Q: The target is a PadR family DNA-binding transcriptional regulator from Bacillota: MRDNVSSGALTETSLLILLSLFKELHGYGIKQLVEEKTQGRVILGMGTLYGAINNMEQKSWIKQSSKDGNRINYLITEAGKAQVLREEERLREVISLIEELKEDHYEKN
The starting design is a 65-residue minibinder: DEEEELEALLMPEYRKIGKDMFEEALREREEDENYEALDDMRDAFIEDVAEELLRAYKKARKAKQ

Here is the predicted structure of the unmutated complex.
């Protein structure tokens, strides 16, 4: 049962991986960047990471950009960038709603 | 040099660990999803795990001075 098809929202993991791949990275590089940029809040297990990579390749959101021995490097595609922009718009709308409803409640105190 | 020789000794052992982790990840995913393409990622998965282990080792060595 997956909510990303019905709602249009990306999971946090999917968004973070796509964002990491605005530049070419291999699997460990993705894991490291996500951990660094979230200050340790998000730590991707290799099984979870490679499952997400496989899924995103199937959706053509990322591609293999090069291979060096056993290392496979990935890069976001134009389709993947479109998904990031769509999610950014969704999140901006959510943030606006939070600010509006919090401000109304907070100011009435 | 000593750094390169140590890495050459460690990487085969780290890849053995990566292989065990891949097999566990494959078992978990076979229960939930159908992954014909996962085998194509086997060597990359193993190499990434080995790289993570090597870098953790180097970090621990540096912290000890």
């Amino acid at each position: 049962m997956r909510d990303n098809v019905s709602s249009g929202a990306l999971t946090e993991t999917s968004l973070l991986i796509l964002l990491s791949l605005f530049k070419e990275l291999h699997g460990y590089g993705i894991k490291q960047l996500v951990e660094e940029k979230t200050q340790g809040r998000v730590i991707l297990g290799m099984g979870t990471l490679y499952g997400a990579i496989n899924n995103m390749e199937q959706k053509s959101w990322i591609k293999q950009s090069s291979k060096d021995g056993n290392r496979i490097n990935y890069l976001i595609t134009e389709a993947g960038k479109a998904q990031v922009l769509r999610e950014e718009e969704r999140l901006r709308e959510v943030i606006s709603l939070i600010e509006e409803l919090k401000e109304d409640h907070y100011e009435k105190n | 040099d000593e750094e390169e020789e140590l890495e050459a000794l460690l990487m085969p052992e780290y890849r053995k660990i990566g292989k065990d982790m891949f097999e566990e990840a494959l078992r978990e995913r076979e229960e939930d999803e159908n992954y014909e393409a996962l085998d194509d990622m086997r060597d990359a998965f193993i190499e990434d795990v080995a790289e993570e282990l090597l870098r953790a080792y180097k970090k621990a060595r540096k912290a000890k001075q």
How does it sit?

A: Mostly on its second helix. Binder M41, A44 and F45 gather around target Y50, while binder D48 hydrogen bonds to that tyrosine and to the backbone of target G27. Binder E51, E52 and R55 lie against target Y28. From the first helix, R29 reaches the backbone of target G47. All structures and binding outcomes here are computed predictions, not measurements.

Q: The first candidate has A to S at position 37 and R to Q at position 55. A37 grazes target N54 and Q58, and R55 rests on target Y28. Do these mutations strengthen binding?

A: Yes, predicted binding strengthens, and this becomes the running best. S37 hydrogen bonds to target Q58, and Q55 stays against target Y28. The added bond may help, but neither mutation is tested alone.

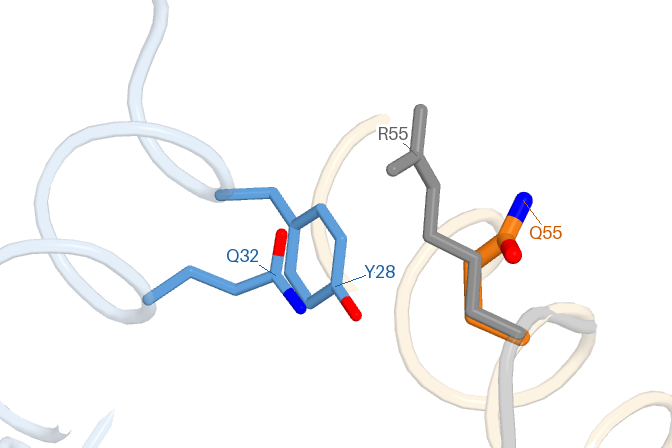
R to Q at position 55, with the old side chain gray, the new one orange, and target Y28 and Q32 blue. Dashes in these pictures mark polar contacts in a single prediction; the description keeps to bonds found in a majority of the models.

Q: Binder M41 lies against target Y50, I53 and N54. Does M to Y at position 41 leave binding unchanged?

A: No, predicted binding goes up, and the mutation is kept. Y41 retains those contacts, adds target Y74 and hydrogen bonds to target E57. A ring tipped with a hydroxyl seems to suit this hydrophobic patch with its polar rim.

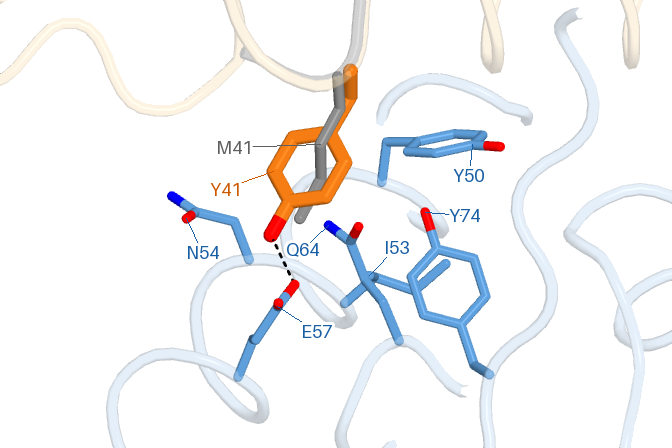
M to Y at position 41, with target Y50, I53, N54, E57 and Y74.

Q: Binder D40 has no steady contact with the target. Does binding rise after D to Y at position 40?

A: Yes, it rises in the prediction, and Y40 is carried forward. It hydrogen bonds to target Q64 and leans on target I72, probably widening the interface. The backbone of binder N34 also gains a hydrogen bond to target N54.

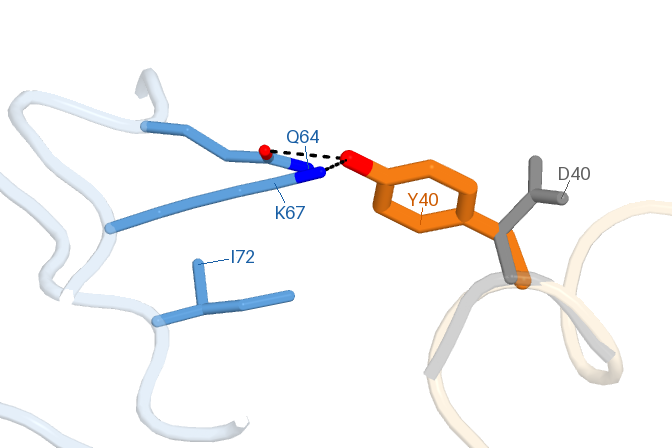
D to Y at position 40, with target Q64, K67 and I72.

Q: Next come Y to R at position 41 and F to V at position 45. Both rings touch target Y50, and F45 also covers target M46 and G47. Would this candidate bind less well than the running best?

A: Yes, far less well by prediction, with no reliable placement on the target. Losing two aromatic rings plausibly hollows out the interface, though the effects cannot be separated.

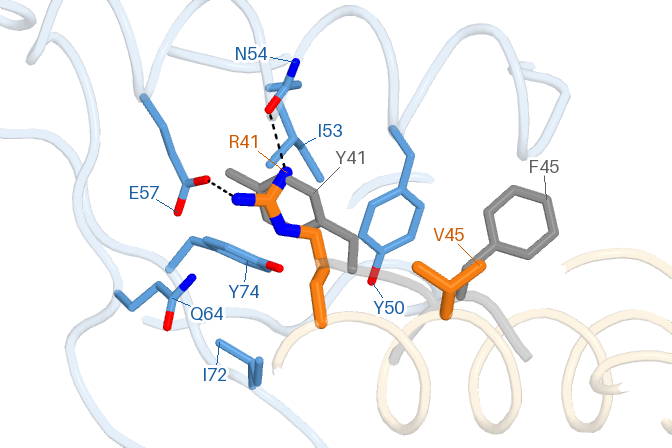
Y to R at position 41 and F to V at position 45, with target Y50, I53, E57 and Y74.

Q: Binder D48 now hydrogen bonds to target Y50 and the backbone of target G27 and Y28. After D to E at position 48, how well does the design bind?

A: Less well than before, the model suggests. E48 keeps two of those bonds but loses the one to G27, and binder E51 loses its bond to target H26. The charge is the same, so the extra length is the likely problem.

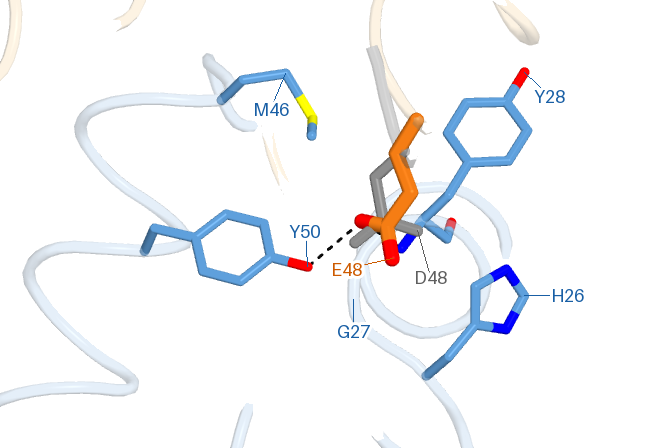
D to E at position 48, with target H26, G27, Y28 and Y50.

Q: Binder R29 touches target G47 and hydrogen bonds to its backbone. Does R to K at position 29 strengthen binding?

A: No, modelled binding gets weaker. K29 finds no steady contact, and the bond from binder N34 to target N54 disappears. Positive charge apparently cannot replace arginine's reach and hydrogen-bonding geometry.

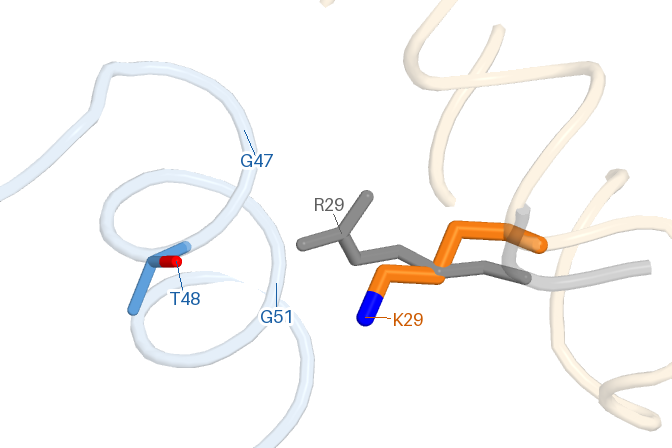
R to K at position 29, with target G47, T48 and G51.

Q: Does D to K at position 48, replacing the aspartate bonded to target G27, Y28 and Y50, leave binding unchanged?

A: No, predicted binding drops steeply, and the binder's placement becomes uncertain. Backbone NH groups favor a hydrogen-bond acceptor such as a carboxylate, so a long, positive donor is probably a poor match.

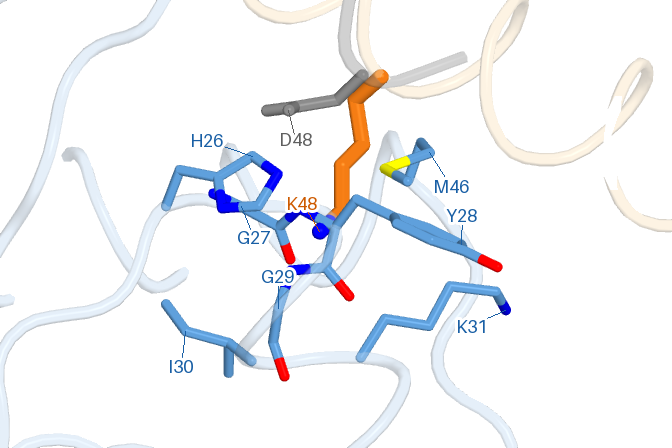
D to K at position 48, laid onto the earlier design's pose, with target G27, Y28, K31 and M46.

Q: Binder L38 sits against target Y50 and N54. Does binding rise after L to M at position 38?

A: No, computed binding stays about flat, so L38 remains. M38 keeps both contacts and adds target G51. Either hydrophobic side chain seems to serve.

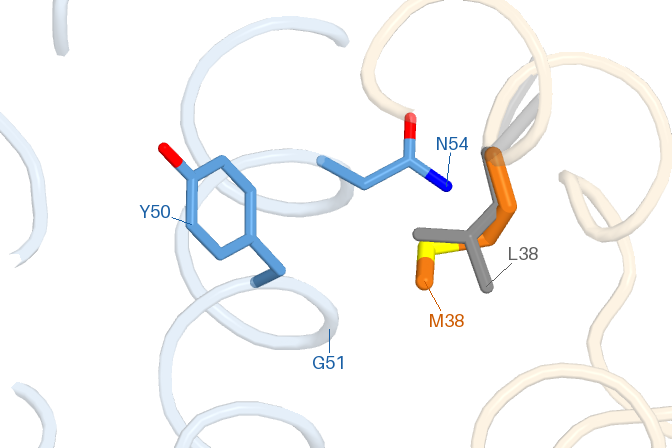
L to M at position 38, with target Y50, G51 and N54.

Q: Take Y to W at position 41 with A to Y at position 44. Y41 bonds to target E57, and A44 nestles against target Y50 and I72. Would this candidate bind less well than the running best?

A: Yes, it is predicted to bind less well. W41 hydrogen bonds to target N54 instead of E57, and Y44 bonds to target K67 and Y50, but binder R29 and N34 lose their bonds to the target. The added bulk may shift the binder, though neither mutation can be singled out.

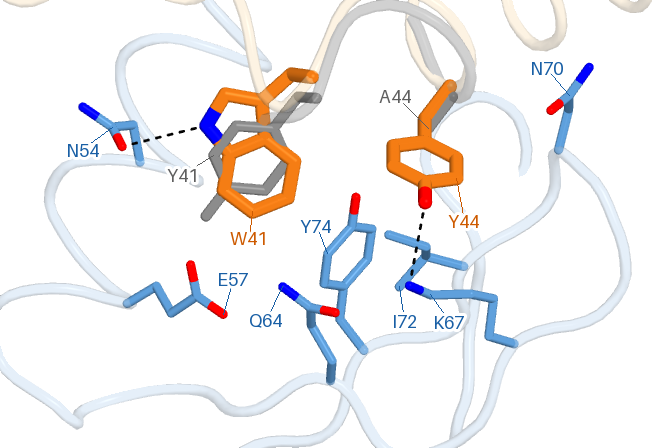
Y to W at position 41 and A to Y at position 44, with target N54, E57, K67 and I72.

Q: Binder Y40 contacts target Q64 and I72. After Y to E at position 40, how well does the design bind?

A: It is expected to bind less well. E40 gives up those contacts and puts a negative charge near target E57, so lost packing and repulsion may both contribute.

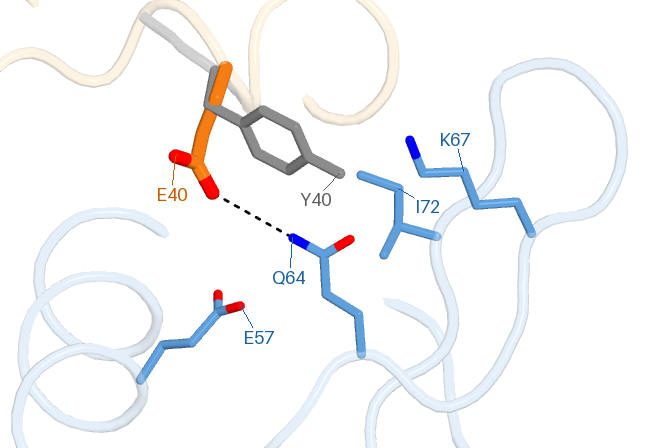
Y to E at position 40, with target E57, Q64 and I72.

Q: Binder Q55 rests on target Y28. Does Q to A at position 55 strengthen binding?

A: No, predicted binding stays about the same, and Q55 is retained. Alanine still touches Y28, although binder D48 loses its bond to that residue's backbone. A long side chain appears unnecessary here.

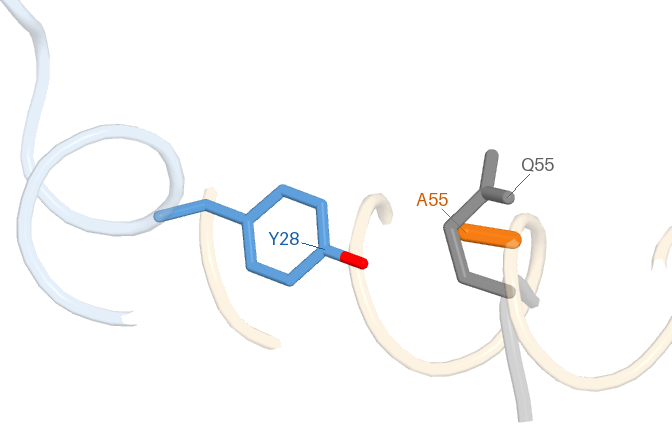
Q to A at position 55, with target Y28.

Q: Binder D43 touches target N70. Does D to N at position 43 leave binding unchanged?

A: Yes, essentially unchanged in the model, so D43 stays. N43 makes the same contact, suggesting that the charge matters little.

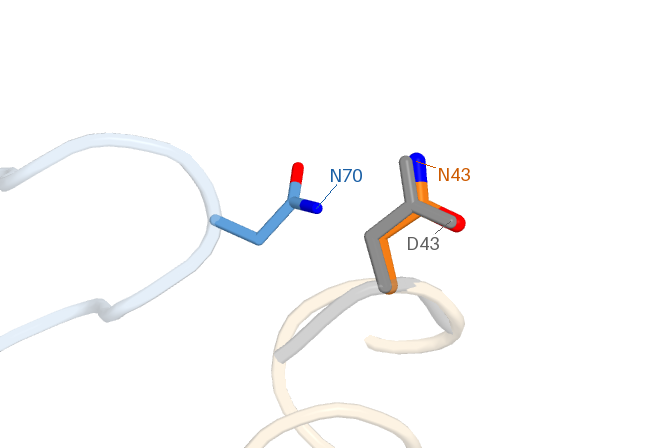
D to N at position 43, with target N70.

Q: Binder E52 lies against target Y28 and forms a salt bridge with target K31. Does binding rise after E to D at position 52?

A: No, predicted binding falls. D52 touches both residues but loses the salt bridge, probably because it is too short. Target N54 also trades its hydrogen bonds with binder N34 and S37 for one with binder E36.

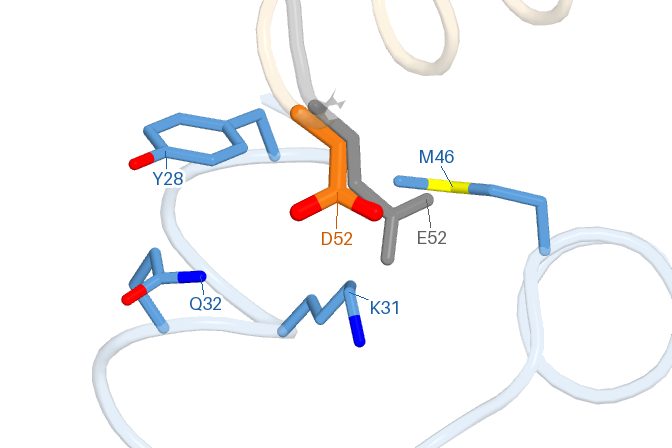
E to D at position 52, with target Y28 and K31.

Q: Consider E to I at position 13 with Y to H at position 41. E13 has no steady target contact, while Y41 meets target Y50, I53, N54, E57 and Y74. Would this candidate bind less well than the running best?

A: Yes, much less well in the prediction. I13 makes no steady contact either. H41 hydrogen bonds to target E57 and Y74 but no longer covers I53 and N54. The smaller ring is the likelier cause, although an effect of position 13 cannot be excluded.

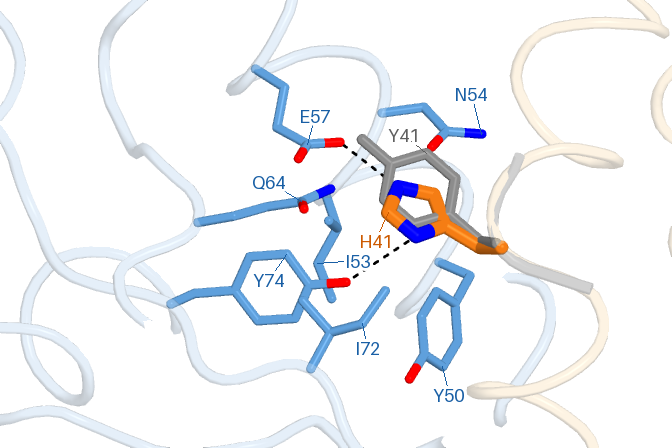
Y to H at position 41, with target Y50, I53, N54, E57 and Y74.

Q: After L to Q at position 38, where leucine meets target Y50 and N54, how well does the design bind?

A: Far less well, according to the model. Q38 holds no steady contact, and binder R29 and N34 lose their bonds to the target. Since methionine is tolerated, this spot seems to need a hydrophobic side chain.

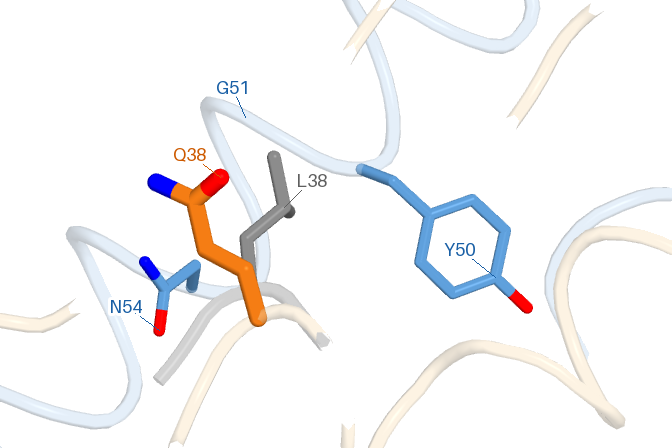
L to Q at position 38, with target Y50, G51 and N54.

Q: Does D to F at position 48 strengthen binding, given the aspartate's bonds to target G27, Y28 and Y50?

A: No, predicted binding gets much weaker, and no trustworthy bound arrangement emerges. A phenyl ring cannot make those hydrogen bonds and is probably too bulky for a site that disfavors even glutamate.

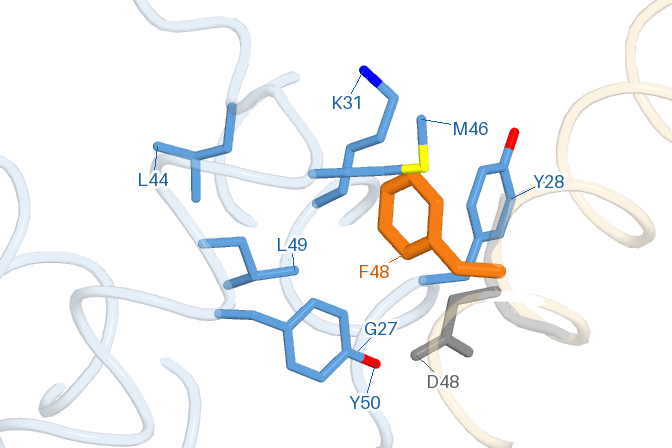
D to F at position 48, with target G27, Y28, M46 and Y50.

Q: Does R to M at position 29, replacing the arginine bonded to target G47, leave binding unchanged?

A: No, computed binding goes down. M29 makes no lasting contact, and binder N34 loses its bond to target N54. As with lysine, the missing guanidinium group is the likely reason.

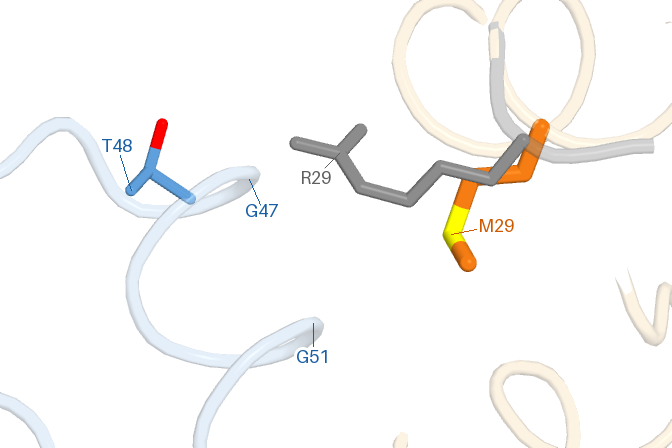
R to M at position 29, with target G47, T48 and G51.

Q: Binder A25 only brushes target G47. Does binding rise after A to M at position 25?

A: Yes, it is predicted to rise, and M25 joins the running best. It settles against G47, where the lack of a side chain may leave room for flexible methionine. Binder R29 shifts its packing to target G51, while binder L38 loses touch with target Y50 and binder F45 with target G47, so the contacts only partly explain the gain.

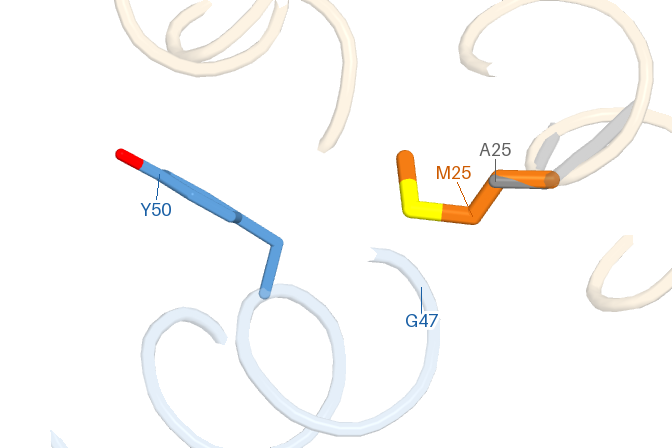
A to M at position 25, with target G47 and Y50.

Q: With binder M25 against target G47, would M to Y at position 25 give weaker binding than the running best?

A: Yes, far weaker in the prediction. Y25 still touches G47, but binder R29 loses its hold on target G47 and G51, and binder N34 its bond to target N54. New bonds form to target Q58, suggesting that the rigid ring pushes the binder into a less favorable position.

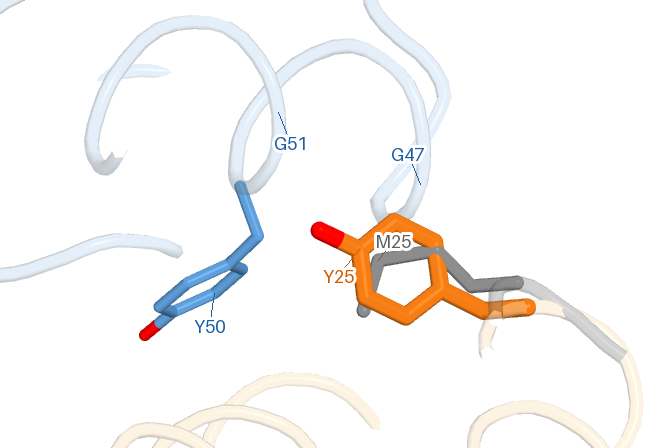
M to Y at position 25, with target G47, Y50 and G51.

Q: Which design is best overall?

A: The one with A to M at position 25, A to S at position 37, D to Y at position 40, M to Y at position 41 and R to Q at position 55: DEEEELEALLMPEYRKIGKDMFEEMLREREEDENYESLDYYRDAFIEDVAEELLQAYKKARKAKQ

It is predicted to bind far better than the start, with a confidently modelled interface. Here binder S37 bonds to target N54, and binder Y40 is no longer among the steady contacts, so its exact role is uncertain.

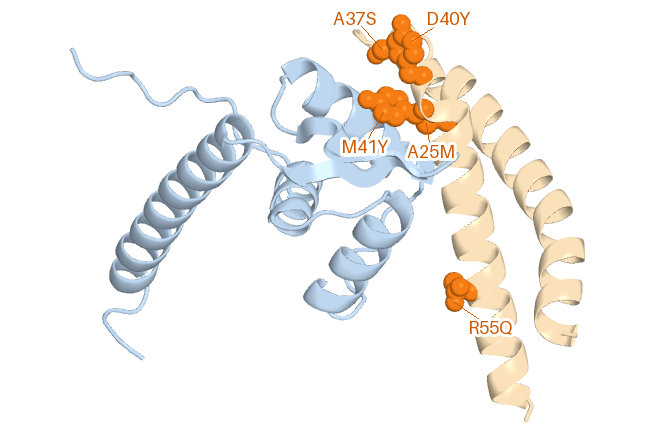
The whole final complex, with the target pale blue, the binder pale orange and side chains that differ from the start as orange spheres.

Q: What does this target want from a binder?

A: The predictions favor a hydrophobic center around target Y50, with tyrosine at binder position 41 also reaching target E57. Binder A44 and F45 belong to that center, though neither is varied alone. Nearby, the predictions favor leucine or methionine at binder position 38, tyrosine over an acid at 40, and methionine at 25.

They also favor polar side chains of just the needed reach: aspartate at 48 for the backbone of target G27 and Y28, glutamate at 52 for target K31, and arginine at 29 for the backbone of target G47. Binder positions 43 and 55 look more forgiving.

The mutations to avoid most, by predicted binding, are lysine or phenylalanine at 48, glutamine at 38 and tyrosine at 25. Every candidate that gives up Y41 also fares worse, although each carries a second mutation.